The target was the large polyvalent protein-associated domain-containing protein from Bacteroides.

Target sequence, possibly one domain of the protein: MKKEQIDWQAYRKELLSSLSNERLWSLGCPSGENFHLENIADLEDEIAAIDRGDFDMILEKHEEFPELFDDCLLSDSDFPTTISNNPGEN

Starting nanobody, numbered sequentially rather than by an antibody scheme: QVQLQESGGGLVAAGGSLRLSCAASGNTSKLGTMGWYRQAPGKERELVASINRRGRSNYADSVKGRFTISRDNAKNTVYLAMASLKPEDTAVYYCAASRLTPGFLISLREDKIDYWGQGTQVTVSS

A model of the two together, with the target as the first chain:
Amino acid sequence: MKKEQIDWQAYRKELLSSLSNERLWSLGCPSGENFHLENIADLEDEIAAIDRGDFDMILEKHEEFPELFDDCLLSDSDFPTTISNNPGEN
Amino acid sequence: QVQLQESGGGLVAAGGSLRLSCAASGNTSKLGTMGWYRQAPGKERELVASINRRGRSNYADSVKGRFTISRDNAKNTVYLAMASLKPEDTAVYYCAASRLTPGFLISLREDKIDYWGQGTQVTVSS
């Protein structure tokens, strides 16, 4: 997966959704057994990487799972069936 | 377009063991966290165990130390090894899965499940 094909703002939005859920779930857990805190830290690290432009960190982290990004592709990288055209068409 | 098929349920004496399997078919490249829920008569469905694509697992407190979840990514199959079974473990066990999402979270919350199996009955006799 090339980083230019990824909608990093869409991916960031998914990270924020996951982060919101993990924060909510962590409120009901004992602190000594709260794996949600580890999940929160992992999500915050990826969000911070996006915000500083370090997309390579995320791609290296998930190199074995390129399909992770399939739902976060740039919409203008969805080529028409026959022609790659100028912006604003399709 | 993912189908989950459970197997391995049945009747077992208390103290015994069973191994449940759940094979996924269809477009499995986008499967994320997989796991098992159970529902006993008159009770709410509860998470038993979950395991993400990286092999990190989570267990309900009631089964820790007795149940082991594992995953074979090559076969798209998740297993639940159940040992030291008690009558309280009697339930319909459902395989469940979510789509692969950023973070590879090990939580398999019921409201985030994209795919359910049909369920397999486990009965533990005293």

All structures and effects on binding described here were computed, and none was tested by experiment.

The first step paired I106M and R109N in the nanobody's CDR3, where I106 lay against the target's F35 and R109 against its W25. Predicted affinity was about the same, and neither mutation was kept. N109 still met W25, while M106 left F35 and only grazed the target's E22 and N39. Arginine was apparently not essential at 109.

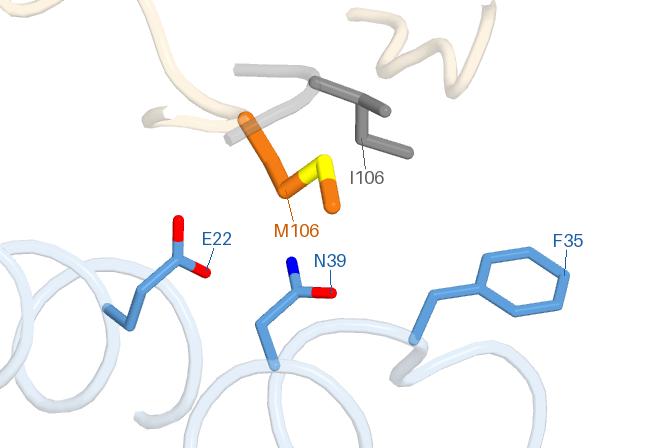
I106M beside target E22, F35 and N39, with the old side chain in gray, the new one in orange and the target's residues in blue. Only one of the repeated predictions is pictured each time, with dashes for its possible hydrogen bonds; a bond that most other predictions lack is treated as absent in the text.

The second step combined L100W and R109M in CDR3. L100 rested on the target's E67 and L68, and R109 on its W25. Predicted affinity fell, and the starting design stayed. The variant could not be placed reliably on the target. Tryptophan may have been too bulky for the leucine's site, but its effect could not be separated from the methionine's.

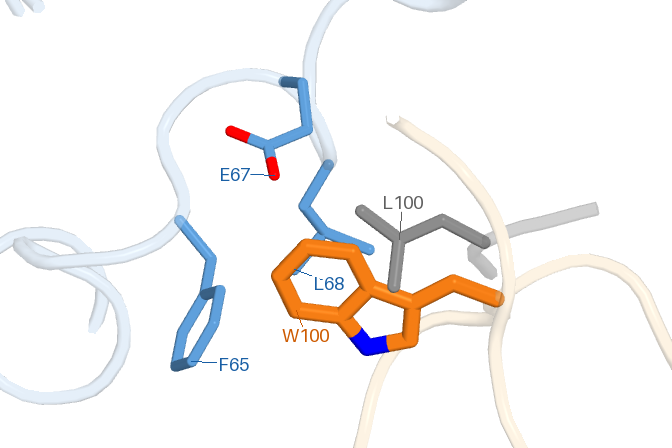
L100W with target F65, E67 and L68.

Next, L105P replaced a CDR3 leucine that sat among the target's S18, E22, N39 and L43. By the model, this variant was more likely to bind, and it became the best design so far. Proline touched S18, E22 and N39 only lightly, but the backbone of the binder's P102 gained a hydrogen bond to S18, and the binder's R54 was no longer near the like charge of target K61. Proline restricts the backbone, so it may have held the loop in a better-fitting shape.

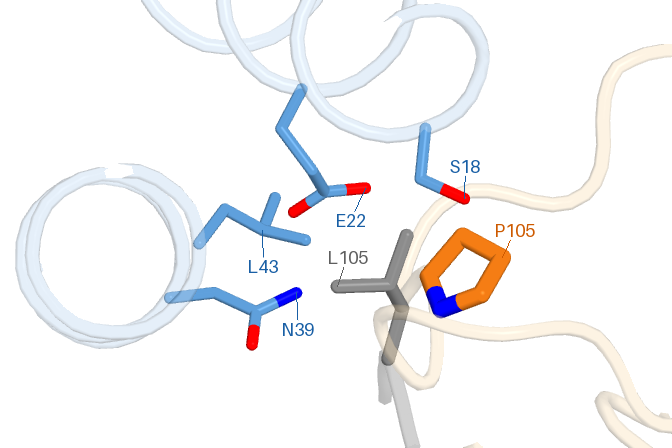
L105P with target S18, E22, N39 and L43.

P105T then exchanged that proline, with its light contacts to target S18, E22 and N39, for threonine. Predicted affinity held about level, and proline was retained. T105 formed a hydrogen bond to E22, while the binder's L100 lost its packing against target E67. The new bond may have offset that loss and the loss of the rigid ring.

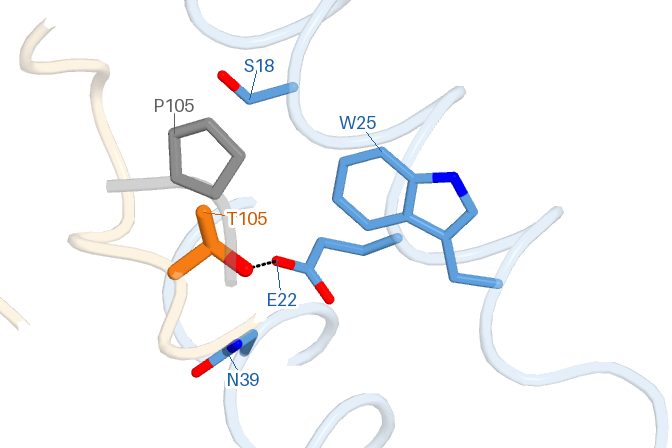
P105T with target S18, E22, W25 and N39.

F104L changed the neighboring CDR3 residue, whose ring lay against the target's H62, F65 and L68 and whose backbone hydrogen-bonded to target N39. Predicted affinity rose sharply, and the best design so far now carried F104L and L105P. Leucine kept only the backbone bond. In CDR2, R56 gained packing on target E38, a hydrogen bond to N39 and a salt bridge to D42, although the binder's K64 lost its salt bridge to target E33 and P102 its contact with target L15. The smaller side chain may have let the nanobody settle more favorably against the acidic helix bearing E38 and D42.

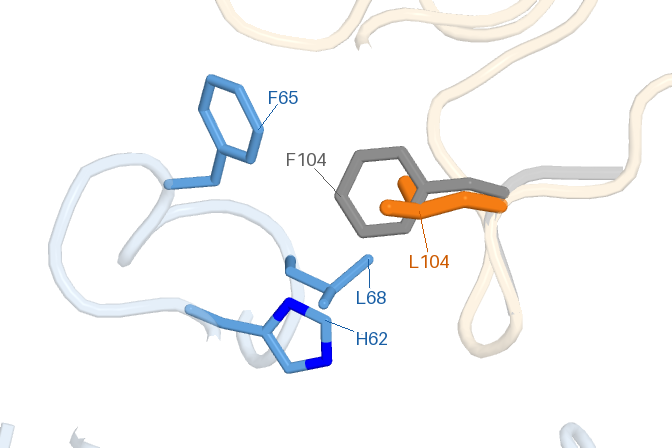
F104L with target H62, F65 and L68.

The sixth step, K112R, altered a CDR3 lysine that had no steady contact with the target. The model made this variant far less likely to bind, and it was dropped. R112 brushed the target's E14, S17 and N21, and the binder's P105 lost its packing against target E22. These small shifts did not readily explain so large an effect from a mutation that preserved the charge.

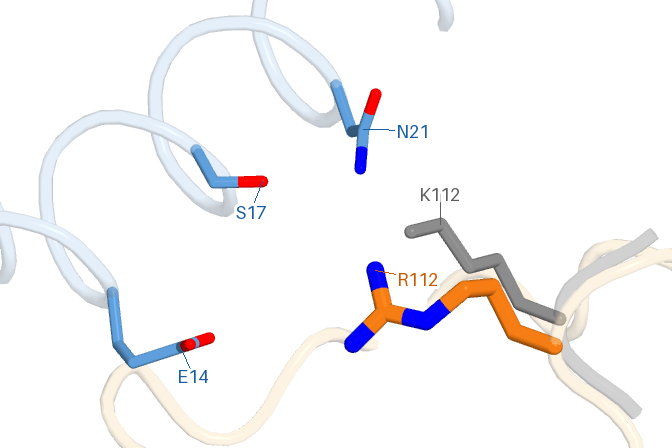
K112R with target E14, S17 and N21.

R56S in CDR2 was tried together with T101D in CDR3. R56 lay against the target's F35 and E38, formed salt bridges to E38 and D42 and hydrogen-bonded to N39; T101 skimmed target E14, S18 and L68. Predicted affinity fell steeply, and the pair was discarded. No dependable binding arrangement emerged. Removing a positive charge and adding a negative one could each hurt on this acidic surface, so neither could be singled out.

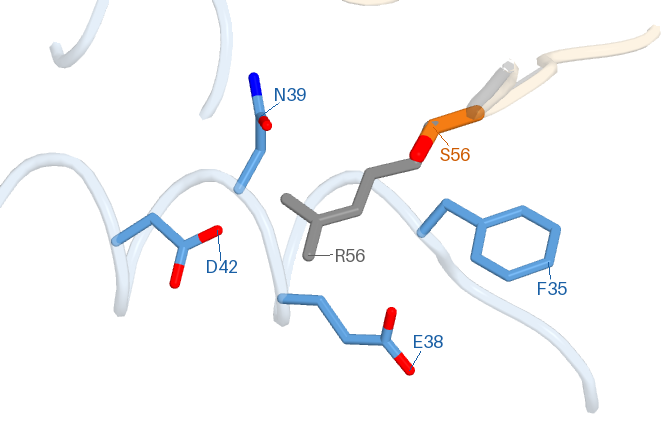
R56S, laid onto the earlier design's pose, with target F35, E38, N39 and D42.

In CDR1, S29I replaced a serine in slight contact with the target's E67. The variant was much less likely to bind, by the model, and serine stayed. Its position on the target was uncertain. A larger, nonpolar side chain may have suited the acidic neighbor poorly or disturbed CDR1, though the serine's faint contact offered little explanation.

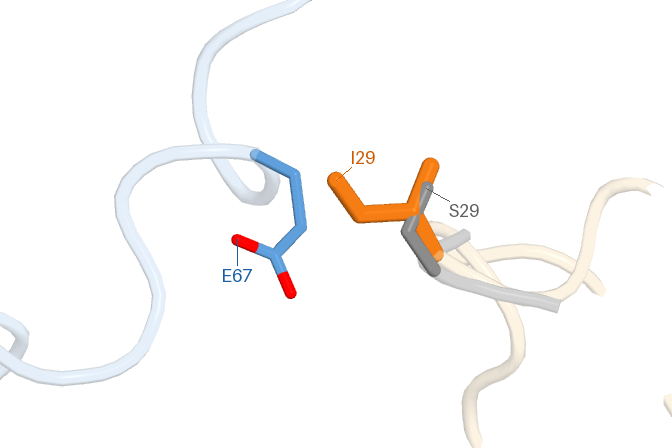
S29I, laid onto the earlier design's pose, with target E67.

P105A returned to the CDR3 proline, which in the best design so far rested on target S18 and E22. A large fall in predicted affinity followed, leaving proline in place. The model found no convincing complex. Alanine has neither proline's ring nor threonine's branching and hydroxyl, so it may have failed both to shape the loop and to bond with E22. Threonine, however, had been tried before F104L was present.

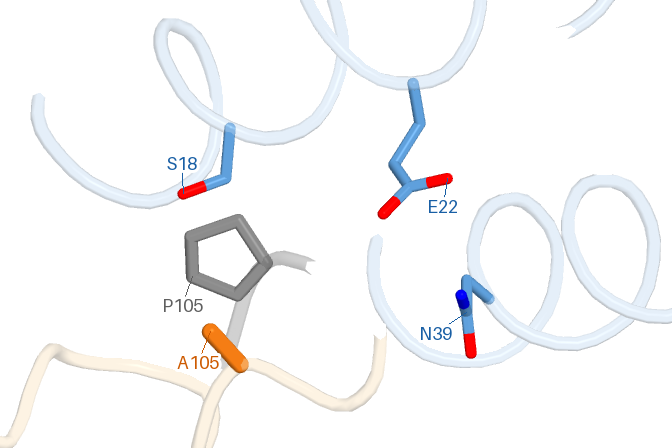
P105A with target S18, E22 and N39.

The tenth step was L104S, at the CDR3 leucine whose one steady contact was its backbone hydrogen bond to target N39. Predicted affinity fell sharply, and leucine was kept. The variant had no well-defined placement. Since serine could in principle make the same backbone bond, leucine's nonpolar bulk probably mattered, perhaps by supporting the loop.

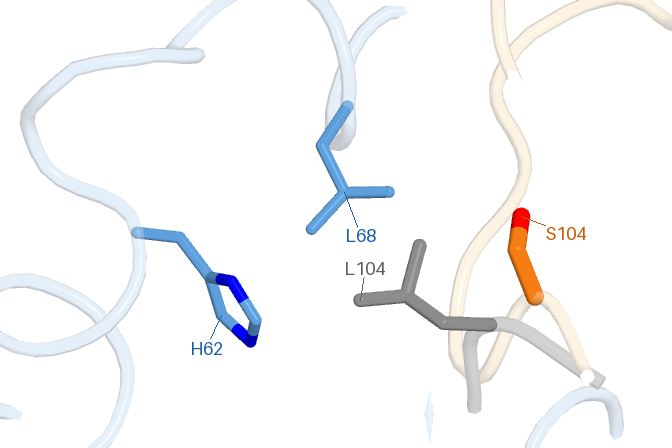
L104S with target H62 and L68.

L108K put a lysine in place of a CDR3 leucine that only just reached the target's W25. By the model, binding became far less likely, and the mutation was set aside. New contacts could not be assigned with confidence. The leucine may have been packing within the nanobody itself, where a charge would be costly.

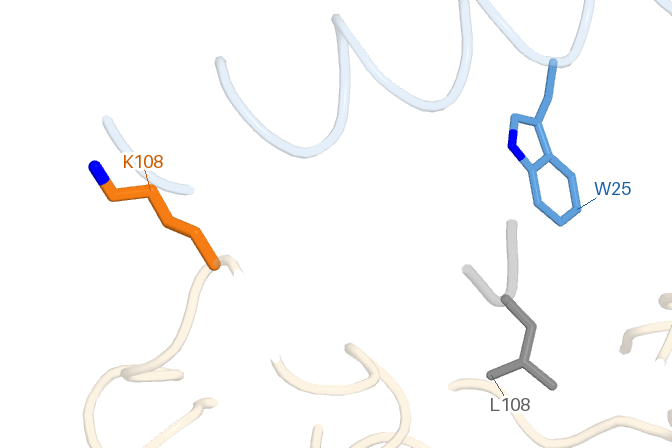
L108K, laid onto the earlier design's pose, with target W25.

L108A shortened the same leucine at the edge of target W25. Predicted affinity fell a long way, so L108 remained. This variant also lacked a reliable pose. Because alanine is uncharged, charge alone could not account for both results; the loss of a large hydrophobic side chain supporting CDR3 was a likelier common cause.

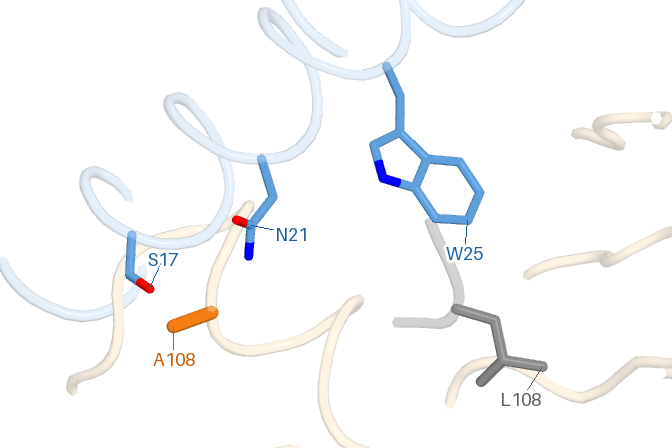
L108A, laid onto the earlier design's pose, with target S17, N21 and W25.

The next step joined S57N in CDR2 with S107G in CDR3. S57 grazed the target's F35, while S107 lay against target W25 and hydrogen-bonded to E22 through both backbone and side chain. The model rated the pair far less likely to bind, and it was not carried forward. No trustworthy pose was found. Glycine would remove the hydroxyl bond to E22 and loosen the loop, but the asparagine could also have contributed.

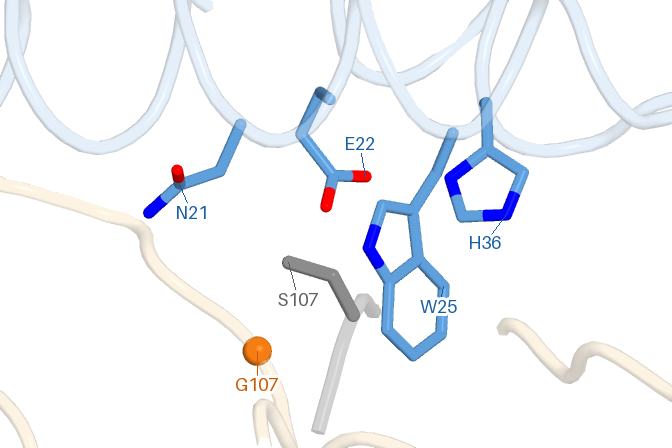
S107G, laid onto the earlier design's pose, with target N21, E22, W25 and H36.

K30Y replaced a CDR1 lysine that lightly touched the target's D70 and D71. Predicted affinity fell heavily, and lysine was retained. The model could not settle on a complex. Opposite charges attract even without close packing, so the lysine may have contributed more beside these aspartates than its contacts suggested.

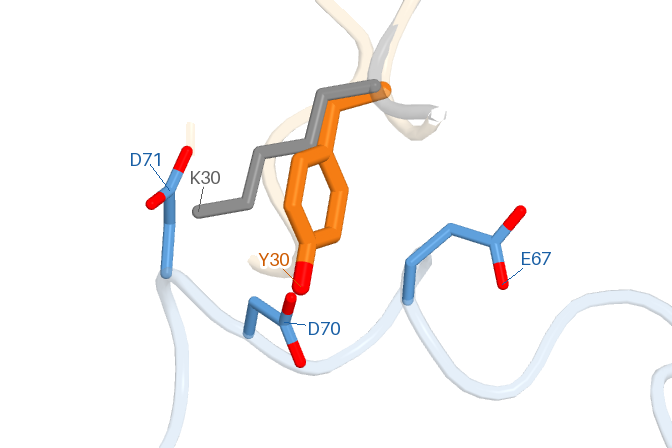
K30Y, laid onto the earlier design's pose, with target E67, D70 and D71.

R54Y in CDR2 came with L100R in CDR3. R54 hydrogen-bonded to the target's H62 and the backbone of K61 and leaned on F65, while L100 lay against target E67 and L68. The variant was far less likely to bind, by the model, and both mutations were dropped. Its contacts could not be resolved. Losing the leucine's nonpolar packing was a plausible cause, as in the second step, but L100 had not been changed alone.

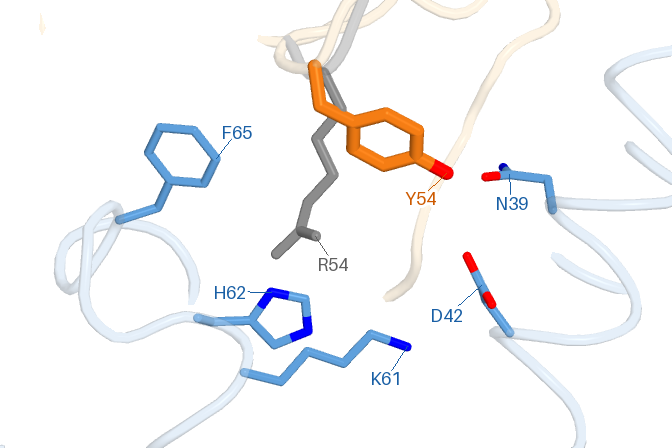
R54Y, laid onto the earlier design's pose, with target N39, D42, K61, H62 and F65.

R54L and R109P then replaced two arginines. R54 in CDR2 contacted target K61, H62 and F65, and R109 in CDR3 hydrogen-bonded to target N21 and rested on W25. Predicted affinity rose, and both mutations joined F104L and L105P in the best design so far. L54 made no steady target contact, whereas P109 stayed against W25 and the binder's S107 gained packing on N21. The binder's R56 lost its packing on target E38, and N58 its hydrogen bond to target H36. Proline may have steadied CDR3, though this step alone could not divide the credit.

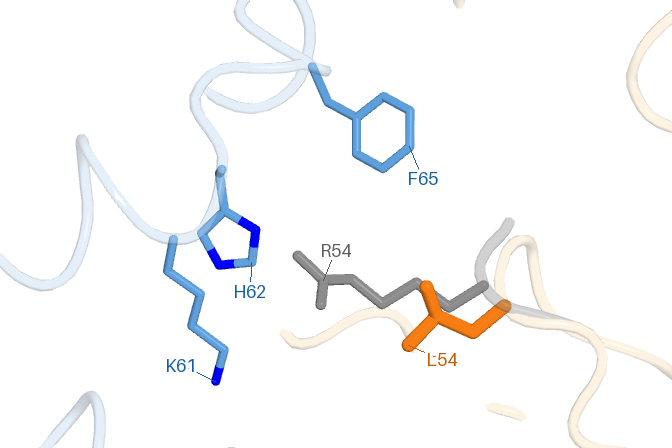
R54L with target K61, H62 and F65.

L104T revisited the CDR3 leucine whose backbone bonded to target N39. The model judged binding less likely, and leucine stayed. Threonine preserved that bond, and the binder's N58 regained its hydrogen bond to target H36, so the contacts did not explain the decline. Taken with phenylalanine and serine, the result suggested a preference for a medium-sized, nonpolar side chain.

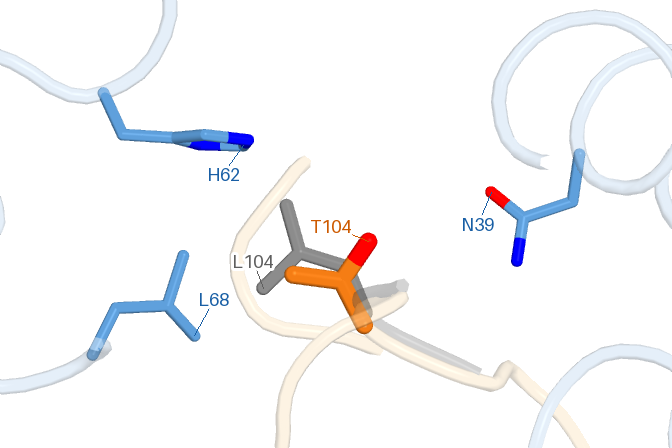
L104T with target N39, H62 and L68.

P109R restored the original arginine in CDR3, where proline lay against target W25, while leaving L54 in place. Predicted affinity fell, and proline was kept. R109 hydrogen-bonded to and packed against target N21 instead of W25, and the binder's S107 lost its packing on N21, although N58 again bonded to target H36. This reversal isolated a benefit of proline in this design, probably from its ring meeting the tryptophan and stiffening the loop. Whether R54L helped on its own remained open.

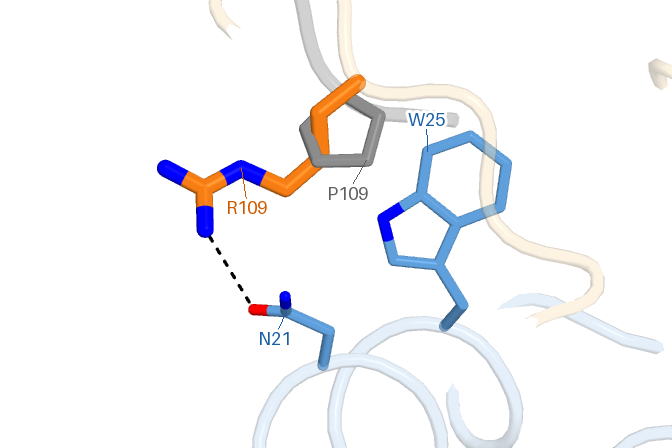
P109R with target N21 and W25.

The best design overall carried R54L, F104L, L105P and R109P. By the model it was far more likely to bind than the starting nanobody, and its interface was predicted with moderate confidence.

Final sequence: QVQLQESGGGLVAAGGSLRLSCAASGNTSKLGTMGWYRQAPGKERELVASINRLGRSNYADSVKGRFTISRDNAKNTVYLAMASLKPEDTAVYYCAASRLTPGLPISLPEDKIDYWGQGTQVTVSS

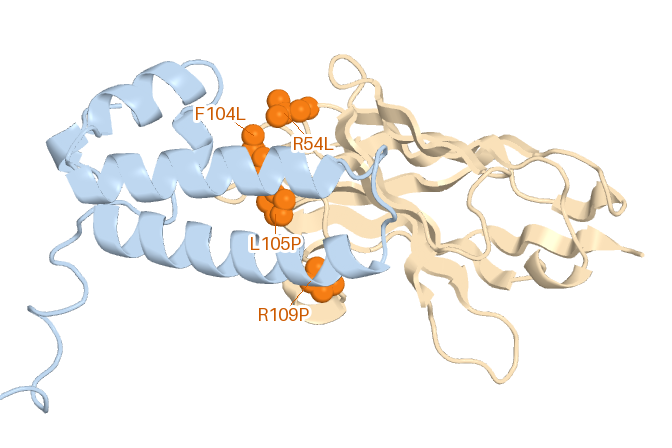
The whole final complex, with the target in pale blue, the binder in pale orange and the side chains that differ from the start as orange spheres.

For this target, the predictions favored a binder that met acidic patches with positive side chains: K30 at target D70, R99 at D71, and R56 at E38 and D42. CDR3 supplied most of the nonpolar packing, with L100 on target E67 and L68, P102 on Y11, E14 and L15, and I106 on F35, H36 and N39. Its backbone bonded to target S18, E22 and N39, and the small hydroxyl side chain of S107 also held E22.

The model preferred leucine at binder position 104, proline at 105 (with threonine comparable where tried), leucine at 108 and proline at 109 against target W25. It disfavored phenylalanine or small polar residues at 104, alanine at 105, a short or charged residue at 108, and S29I, K30Y and K112R. Replacing R56, L100 or S107 also lowered predicted affinity, though each was changed only alongside another residue.